User: The target is serine acetyltransferase from Enterobacterales, an enzyme of cysteine biosynthesis.

Its sequence, possibly a single domain, is: MNRKLNSKFGIDIELGAVIGYGLDIPHHMGIVITKKARIGCNLSLKQNTTVGNKQGLKEDDFIIIGNNVDIGANTCIIGSITIGDNVIIGAMSFVNKSIPANSIYITKKTSEVIPVINHKKWD

The starting minibinder, 68 residues long, is: PPRGSLELAFERVVNSDDPEEAERRIRRIVREAERRARREGKEYLLLIEQEGSRYEVRVFMRPKRRPQ

A model of the two together, with the target as the first chain:
């Protein structure tokens, strides 16, 4: 029975996660943190953000996050990776590789508008 | 005293479908940035922009704050 006490209002931090002081979760919705997380001080996590394992990670795999990291909303950080100190991760990122310290990491999003040709009406 | 602005020092492009290879190539860019910044008494910041398998890495630098 080592699971952390019940999730509170959309925050699920598994028992076994190690987190330094100053954790900041401005919007308490959709936060998931795995027991494999090893997080330094002053992490800021925005809503709908997962620090998690995909199935298939080994028992000794960890997600390591340094100090003074800011993670934008709707971001997934997955895998046995290290995020260095003083990193800003832009919103809507899928991070499956280590990010060096002193970085701003942005996943560019590109949209297309493709006409629907011969579209059937819905009555 | 006012500090200098972050100025673009150099830029690299990494194209790789393999996240581990991309990480290794970016790590080499970090080592380059660290060596230059140390030599010149500067601090550095990486801006990493990923689009699919392409990573644009821009390295910005500015003089360090005056030591205490």
């Amino acid at each position: 029975m080592n699971r952390k006490l019940n999730s509170k209002f959309g925050i699920d931090i598994e028992l076994g996660a190690v987190i330094g002081y100053g954790l900041d979760i401005p919007h308490h919705m959709g936060i998931v943190i795995t027991k494999k997380a090893r997080i330094g001080c002053n992490l800021s996590l925005k809503q709908n953000t997962t620090v998690g394992n995909k199935q298939g990670l080994k028992e000794d795999d960890f997600i390591i996050i340094g100090n003074n990291v800011d993670i934008g909303a709707n971001t997934c950080i997955i895998g046995s990776i290290t995020i260095g100190d003083n990193v800003i991760i832009g919103a809507m990122s899928f991070v499956n590789k280590s990010i060096p310290a002193n970085s701003i990491y942005i996943t560019k999003k590109t949209s297309e508008v493709i006409p629907v040709i011969n579209h059937k009406k819905w009555d | 005293p006012p500090r200098g602005s972050l100025e673009l020092a150099f830029e690299r492009v990494v194209n790789s479908d393999d996240p581990e290879e991309a990480e290794r190539r970016i790590r080499r860019i970090v080592r380059e940035a660290e060596r230059r910044a140390r030599r010149e008494g500067k601090e550095y910041l990486l801006l990493i922009e990923q689009e699919g398998s392409r990573y644009e890495v821009r390295v910005f630098m500015r003089p360090k704050r005056r030591p205490q």

Where does the binder sit?

Advisor: On target residues 94 to 110, which include a loop from Asn96 to Asn102 and a strand from Ser103 to Thr107. The binder's second strand pairs with that strand through backbone hydrogen bonds from Leu46, Ile48 and Gln50, while its first helix lies against the loop. All structures and binding effects here are computed, not measured. Each trial is compared with the template, the best design so far.

User: Tell me whether Leu46→Met affects how the binder binds the target.

Advisor: It seems to: predicted binding weakens. Leu46 packs against the target's Ser103 and makes backbone hydrogen bonds with Asn102 and Ile104. Methionine yields no reliable pose, but its flexible chain may support this end of the pairing less well.

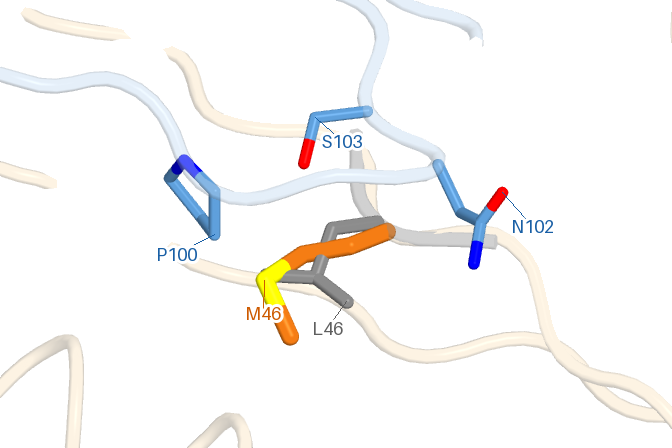
Leu46→Met near the target's Pro100, Asn102 and Ser103, with the old side chain gray, the new one orange and target residues blue. Throughout, dashed lines are the polar contacts of just the one model drawn; the description keeps to bonds found in a majority of the models.

User: Does Leu46→Gln reduce binding to the target?

Advisor: Yes, the prediction is a large reduction. Again the complex is too uncertain to read. A polar amide is probably a poor substitute for leucine's hydrophobic surface beside the target's Ser103.

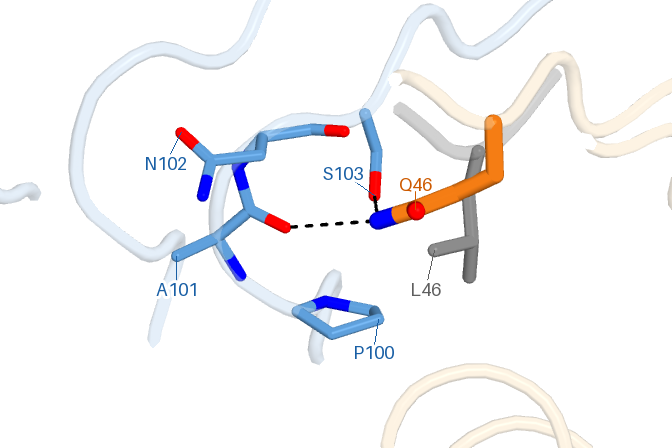
Leu46→Gln with target residues Pro100 to Ser103.

User: Predict the direction in which Glu49→Trp shifts affinity for the target.

Advisor: Downward; affinity likely drops sharply. Glu49, on the pairing strand, rests against the target's Lys108. Tryptophan gives no dependable placement, and its large, rigid ring may be hard to accommodate there.

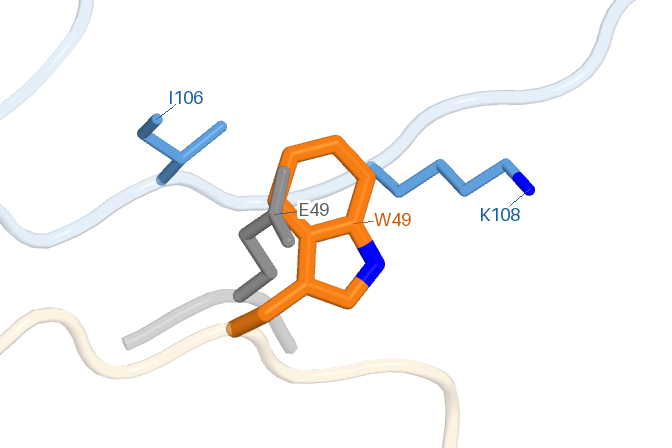
Glu49→Trp beside the target's Ile106 and Lys108.

User: Tell me whether Tyr44→His affects binding.

Advisor: It seems to: modelled binding weakens. Tyr44, on the same strand, only grazes the target's Ala101 and Asn102. The histidine variant has no trustworthy pose, and such light contacts don't explain the loss.

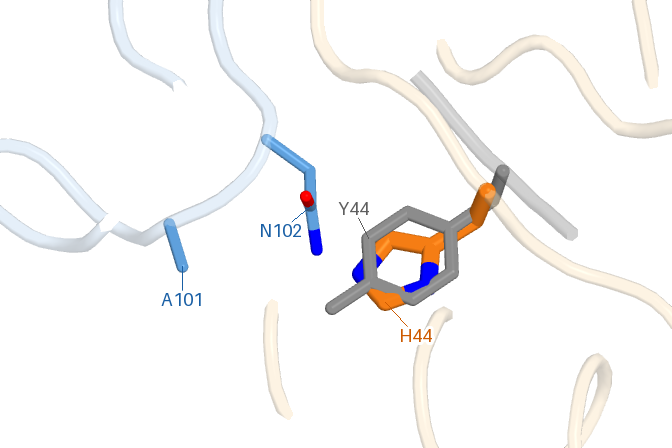
Tyr44→His beside the target's Ala101 and Asn102.

User: Does Ile48→Met reduce binding?

Advisor: Yes, predicted binding falls steeply. Ile48 sits mid-strand, touching the target's Pro100 and Tyr105 while its backbone bonds to Ile104 and Ile106. Methionine leaves the pose unresolved. Isoleucine branches at the beta carbon, which favors strands, so the mutation may cost both stiffness and fit.

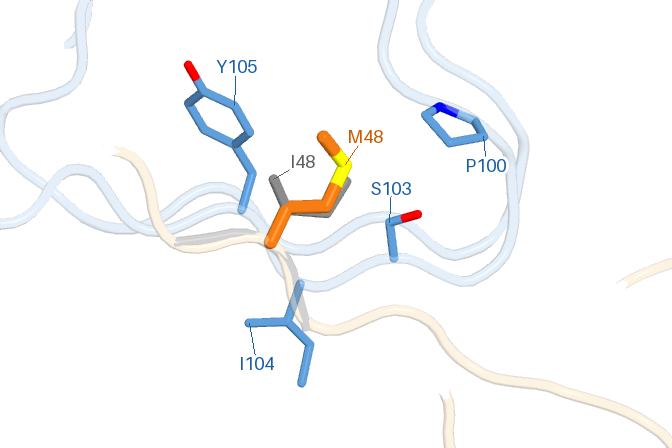
Ile48→Met with the target's Pro100, Ser103, Ile104 and Tyr105.

User: Predict how Tyr44→Phe shifts affinity.

Advisor: Downward; affinity likely drops. No reliable pose emerges to compare with tyrosine's faint contact at the target's Ala101 and Asn102. Both replacements lack the hydroxyl, which suggests that it matters, though no hydrogen bond to the target shows why.

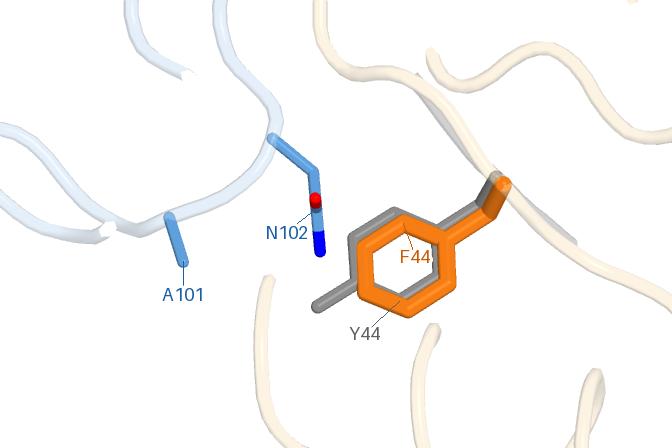
Tyr44→Phe next to the target's Ala101 and Asn102.

User: Tell me whether Gln50→Met affects binding.

Advisor: It seems to: computed binding weakens. Gln50 packs against and hydrogen-bonds to the target's Tyr105, while its backbone pairs with Ile106 and Lys108. The methionine complex is uncertain, but losing the polar tip is a plausible cost.

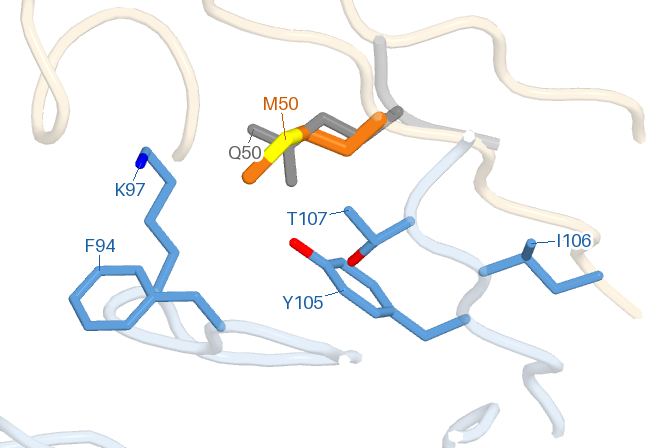
Gln50→Met among the target's Phe94, Lys97, Tyr105, Ile106 and Thr107.

User: Does Gln50→Glu reduce binding?

Advisor: No, it greatly increases predicted binding. Glutamate keeps the backbone pairing and the packing against the target's Tyr105, and in this model hydrogen-bonds to Thr107 instead of Tyr105. Its carboxylate is a strong acceptor, and the charge may suit a site flanked by Lys97 and Lys108, although it forms no salt bridge. Glu50 enters the template.

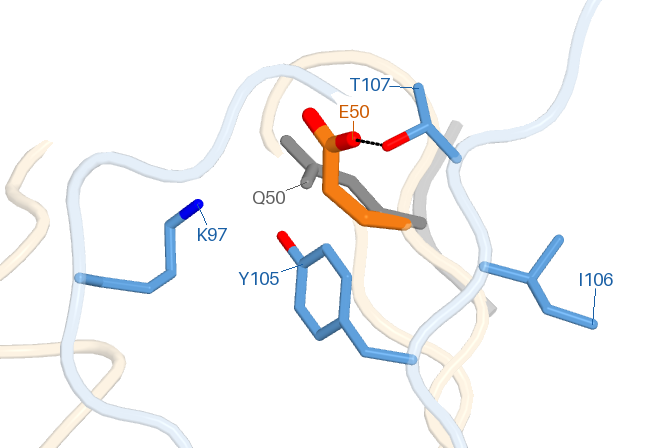
Gln50→Glu with the target's Lys97, Tyr105, Ile106 and Thr107.

User: Predict the direction in which Leu46→Ile shifts affinity.

Advisor: Downward; affinity likely drops a long way. Isoleucine retains the backbone bonds to the target's Asn102 and Ile104 and the contact with Ser103, but the binder's neighboring Leu45 loses its own Ser103 contact. Taken with methionine and glutamine, this suggests that leucine's particular shape matters, beyond its hydrophobicity.

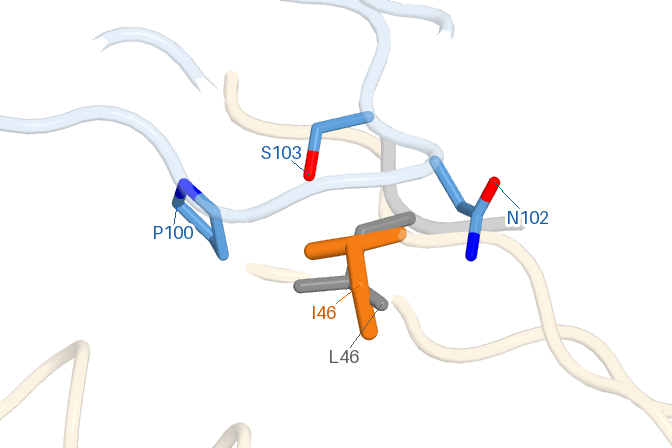
Leu46→Ile near the target's Pro100, Asn102 and Ser103.

User: Tell me whether Glu49→Ile affects binding.

Advisor: It doesn't appear to in the prediction. Isoleucine lies against the target's Lys108 just as glutamate does. The charge therefore looks dispensable, and bulk becomes the likelier problem with tryptophan. The template keeps Glu49.

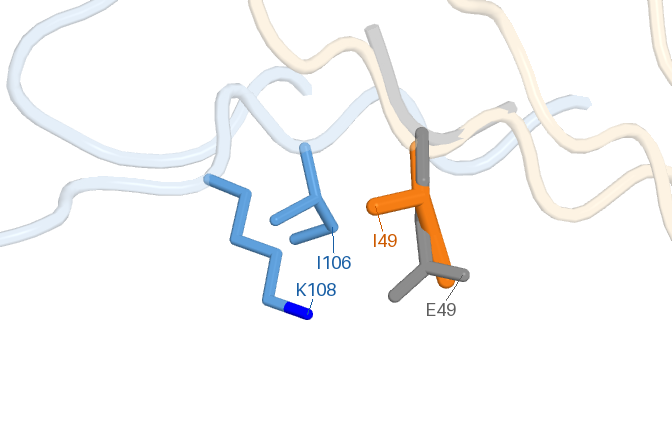
Glu49→Ile beside the target's Ile106 and Lys108.

User: Does Leu47→Arg reduce binding?

Advisor: No, predicted binding holds. Leu47, on the pairing strand, packs against the target's Ile104. Arginine merely brushes Ile104 and Ile106, while the binder's Glu49 gains contact with Ile106, perhaps compensating. Leu47 stays.

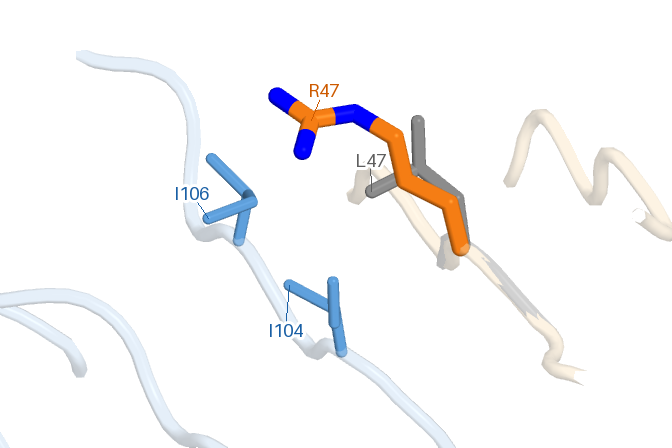
Leu47→Arg facing the target's Ile104 and Ile106.

User: Predict how Ala22→Val shifts affinity.

Advisor: Upward; affinity likely rises. Ala22, in the first helix, has no lasting contact with the target, whereas valine reaches its Lys97. The two added methyl groups probably fill a gap beside the hydrocarbon part of that lysine. Val22 joins Glu50 in the template.

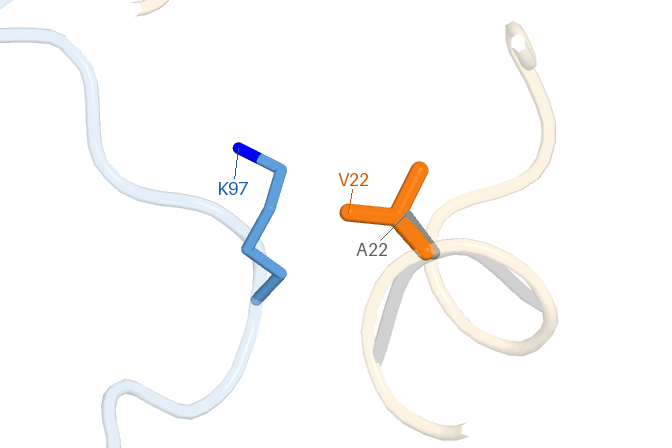
Ala22→Val next to the target's Lys97.

User: Tell me whether Glu50→Tyr affects binding.

Advisor: It seems to: predicted binding weakens greatly. In the current template, Glu50 hydrogen-bonds to both Tyr105 and Thr107 of the target. Tyrosine keeps the backbone pairing and leans on Thr107, but loses both those bonds and the Tyr105 packing. A bulky neutral ring apparently cannot stand in for the carboxylate.

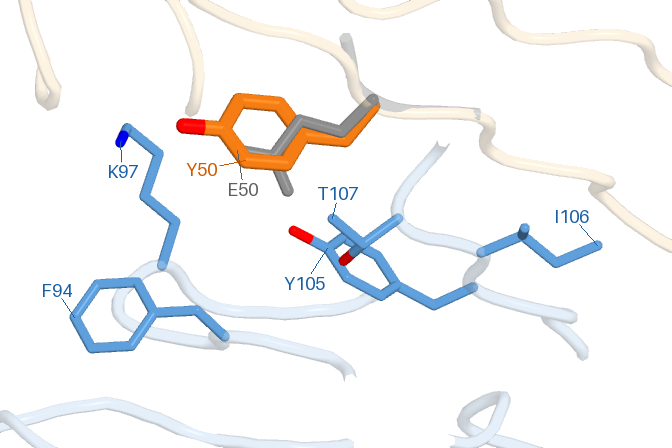
Glu50→Tyr among the target's Phe94, Lys97, Tyr105, Ile106 and Thr107.

User: Does Glu50→Phe reduce binding?

Advisor: Yes, the computed reduction is large. No credible pose results, but phenylalanine's side chain cannot make glutamate's hydrogen bonds to the target's Tyr105 and Thr107, so the cause is probably similar.

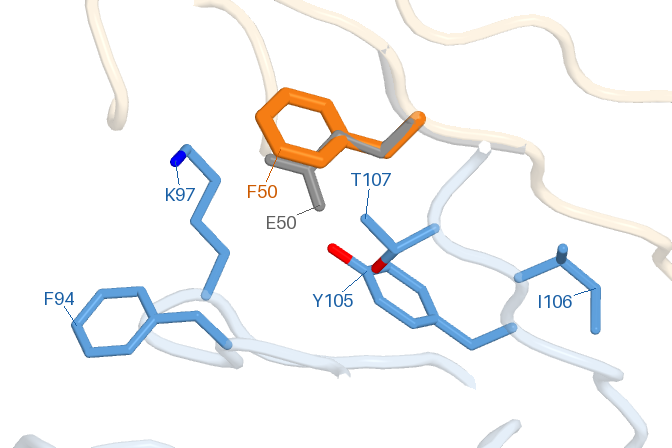
Glu50→Phe with the target's Phe94, Lys97, Tyr105, Ile106 and Thr107.

User: Predict the direction in which Val30→Ala shifts affinity.

Advisor: Upward; affinity likely rises. Both side chains touch the target's Pro100 from the first helix. With alanine, the binder's Pro19 gains contact with Asn96 and its Tyr44 with Asn102, while Ile48 loses Pro100. The smaller residue, which also favors helices, may let the binder settle better against the loop. Ala30 is carried forward.

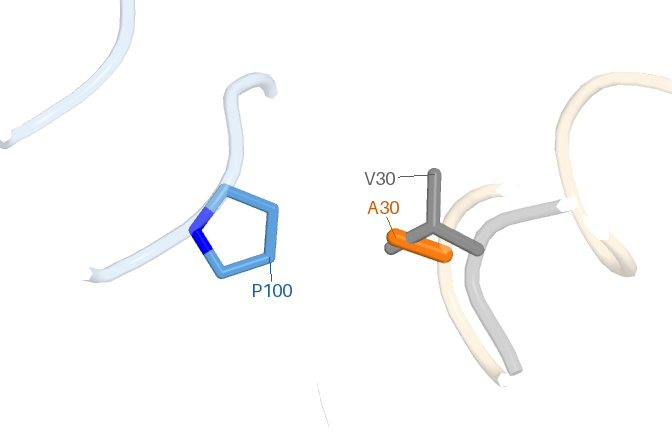
Val30→Ala against the target's Pro100.

User: Tell me whether Glu23→Leu affects binding.

Advisor: It seems to: modelled binding weakens markedly. From the first helix, Glu23 hydrogen-bonds to both the side chain and backbone of the target's Ser98. Leucine keeps only the packing. The binder's Pro19 also loses Asn96, though Ile48 regains Pro100. The lost hydrogen bonds are the likeliest cause.

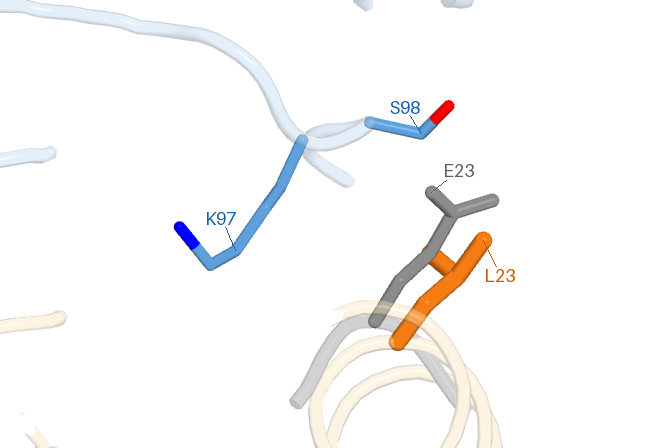
Glu23→Leu near the target's Lys97 and Ser98.

User: Does Pro19→Thr reduce binding?

Advisor: No, binding is predicted to hold. Pro19, early in the first helix, touches the target's Asn96, and threonine touches both Asn96 and Lys97. The added contact seems to contribute little, so Pro19 remains.

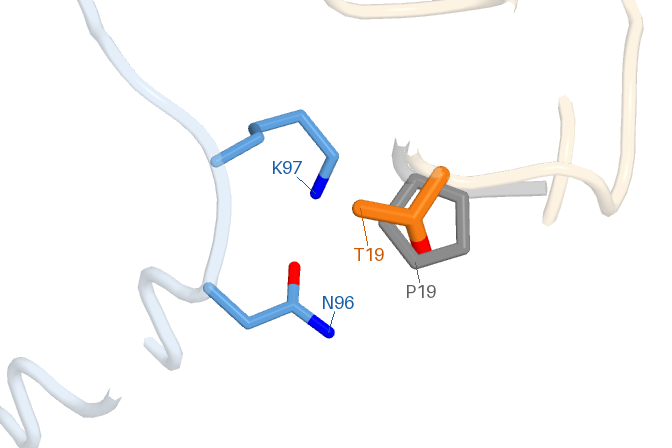
Pro19→Thr beside the target's Asn96 and Lys97.

User: Predict how Glu50→Asp shifts affinity.

Advisor: In neither direction; affinity is likely unchanged. The shorter acid keeps the backbone pairing and its hydrogen bond and packing with the target's Tyr105, but no longer reaches Thr107. The binder's Glu51 gains a salt bridge to Lys108, which may offset that. The carboxylate seems to matter more than its reach. The template retains Glu50.

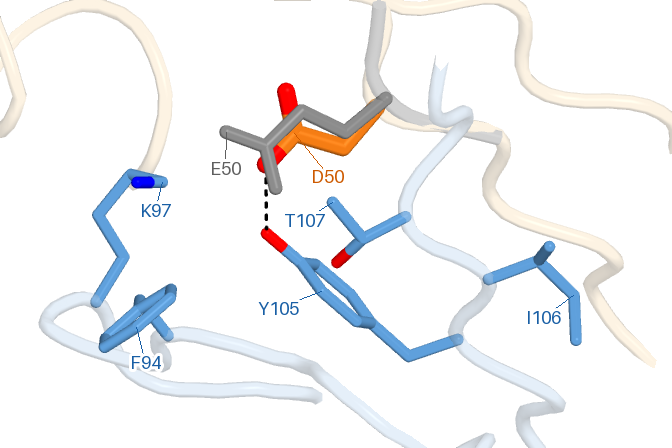
Glu50→Asp among the target's Phe94, Lys97, Tyr105, Ile106 and Thr107.

User: Tell me whether Glu50→Lys affects binding.

Advisor: It seems to: predicted binding weakens. Lysine preserves the backbone bonds to the target's Ile106 and Lys108 but loses the contacts with Tyr105 and Thr107. It cannot accept hydrogen bonds as a carboxylate does, and the target's nearby lysines may repel it.

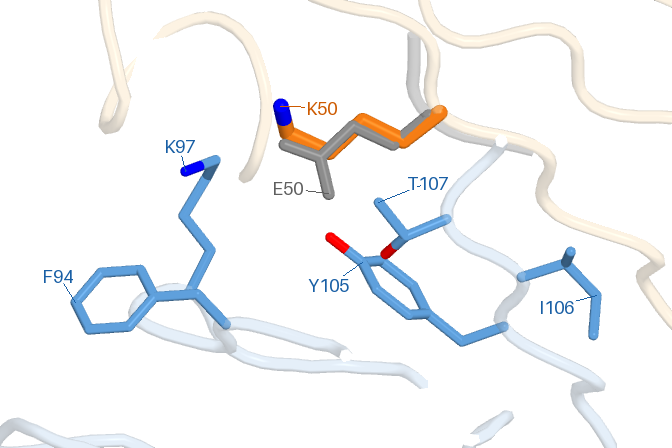
Glu50→Lys with the target's Phe94, Lys97, Tyr105, Ile106 and Thr107.

User: Which design is best overall?

Advisor: The one combining Gln50→Glu, Ala22→Val and Val30→Ala. It is predicted to bind far better than the starting design, with a confidently modelled interface.

Its sequence is: PPRGSLELAFERVVNSDDPEEVERRIRRIAREAERRARREGKEYLLLIEEEGSRYEVRVFMRPKRRPQ

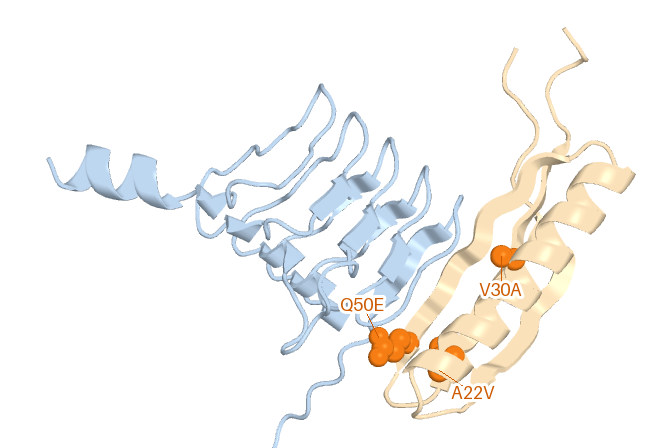
The whole final complex, with the target pale blue, the binder pale orange and side chains that differ from the start as orange spheres.

User: What does this target want from a binder?

Advisor: The predictions favor a strand that pairs with target residues Asn102 to Lys108 through binder positions 46, 48 and 50. They prefer leucine at 46, isoleucine at 48 against the target's Tyr105, and an acid at 50, either glutamate or aspartate, hydrogen-bonding to that tyrosine. Tyrosine is preferred at binder position 44, for unclear reasons.

On the binder's helix, they favor valine at 22 against the target's Lys97, glutamate at 23 bonding to Ser98, and a small alanine at 30 against Pro100. The binder's Ile26 and Tyr55 also contact this loop but are untested.

Binder positions 19, 47 and 49 tolerate threonine, arginine and isoleucine respectively, without predicted gain. The models argue against aromatics, methionine or lysine at 50, tryptophan at 49, methionine at 48, leucine at 23, and even conservative replacements for Leu46 or Tyr44.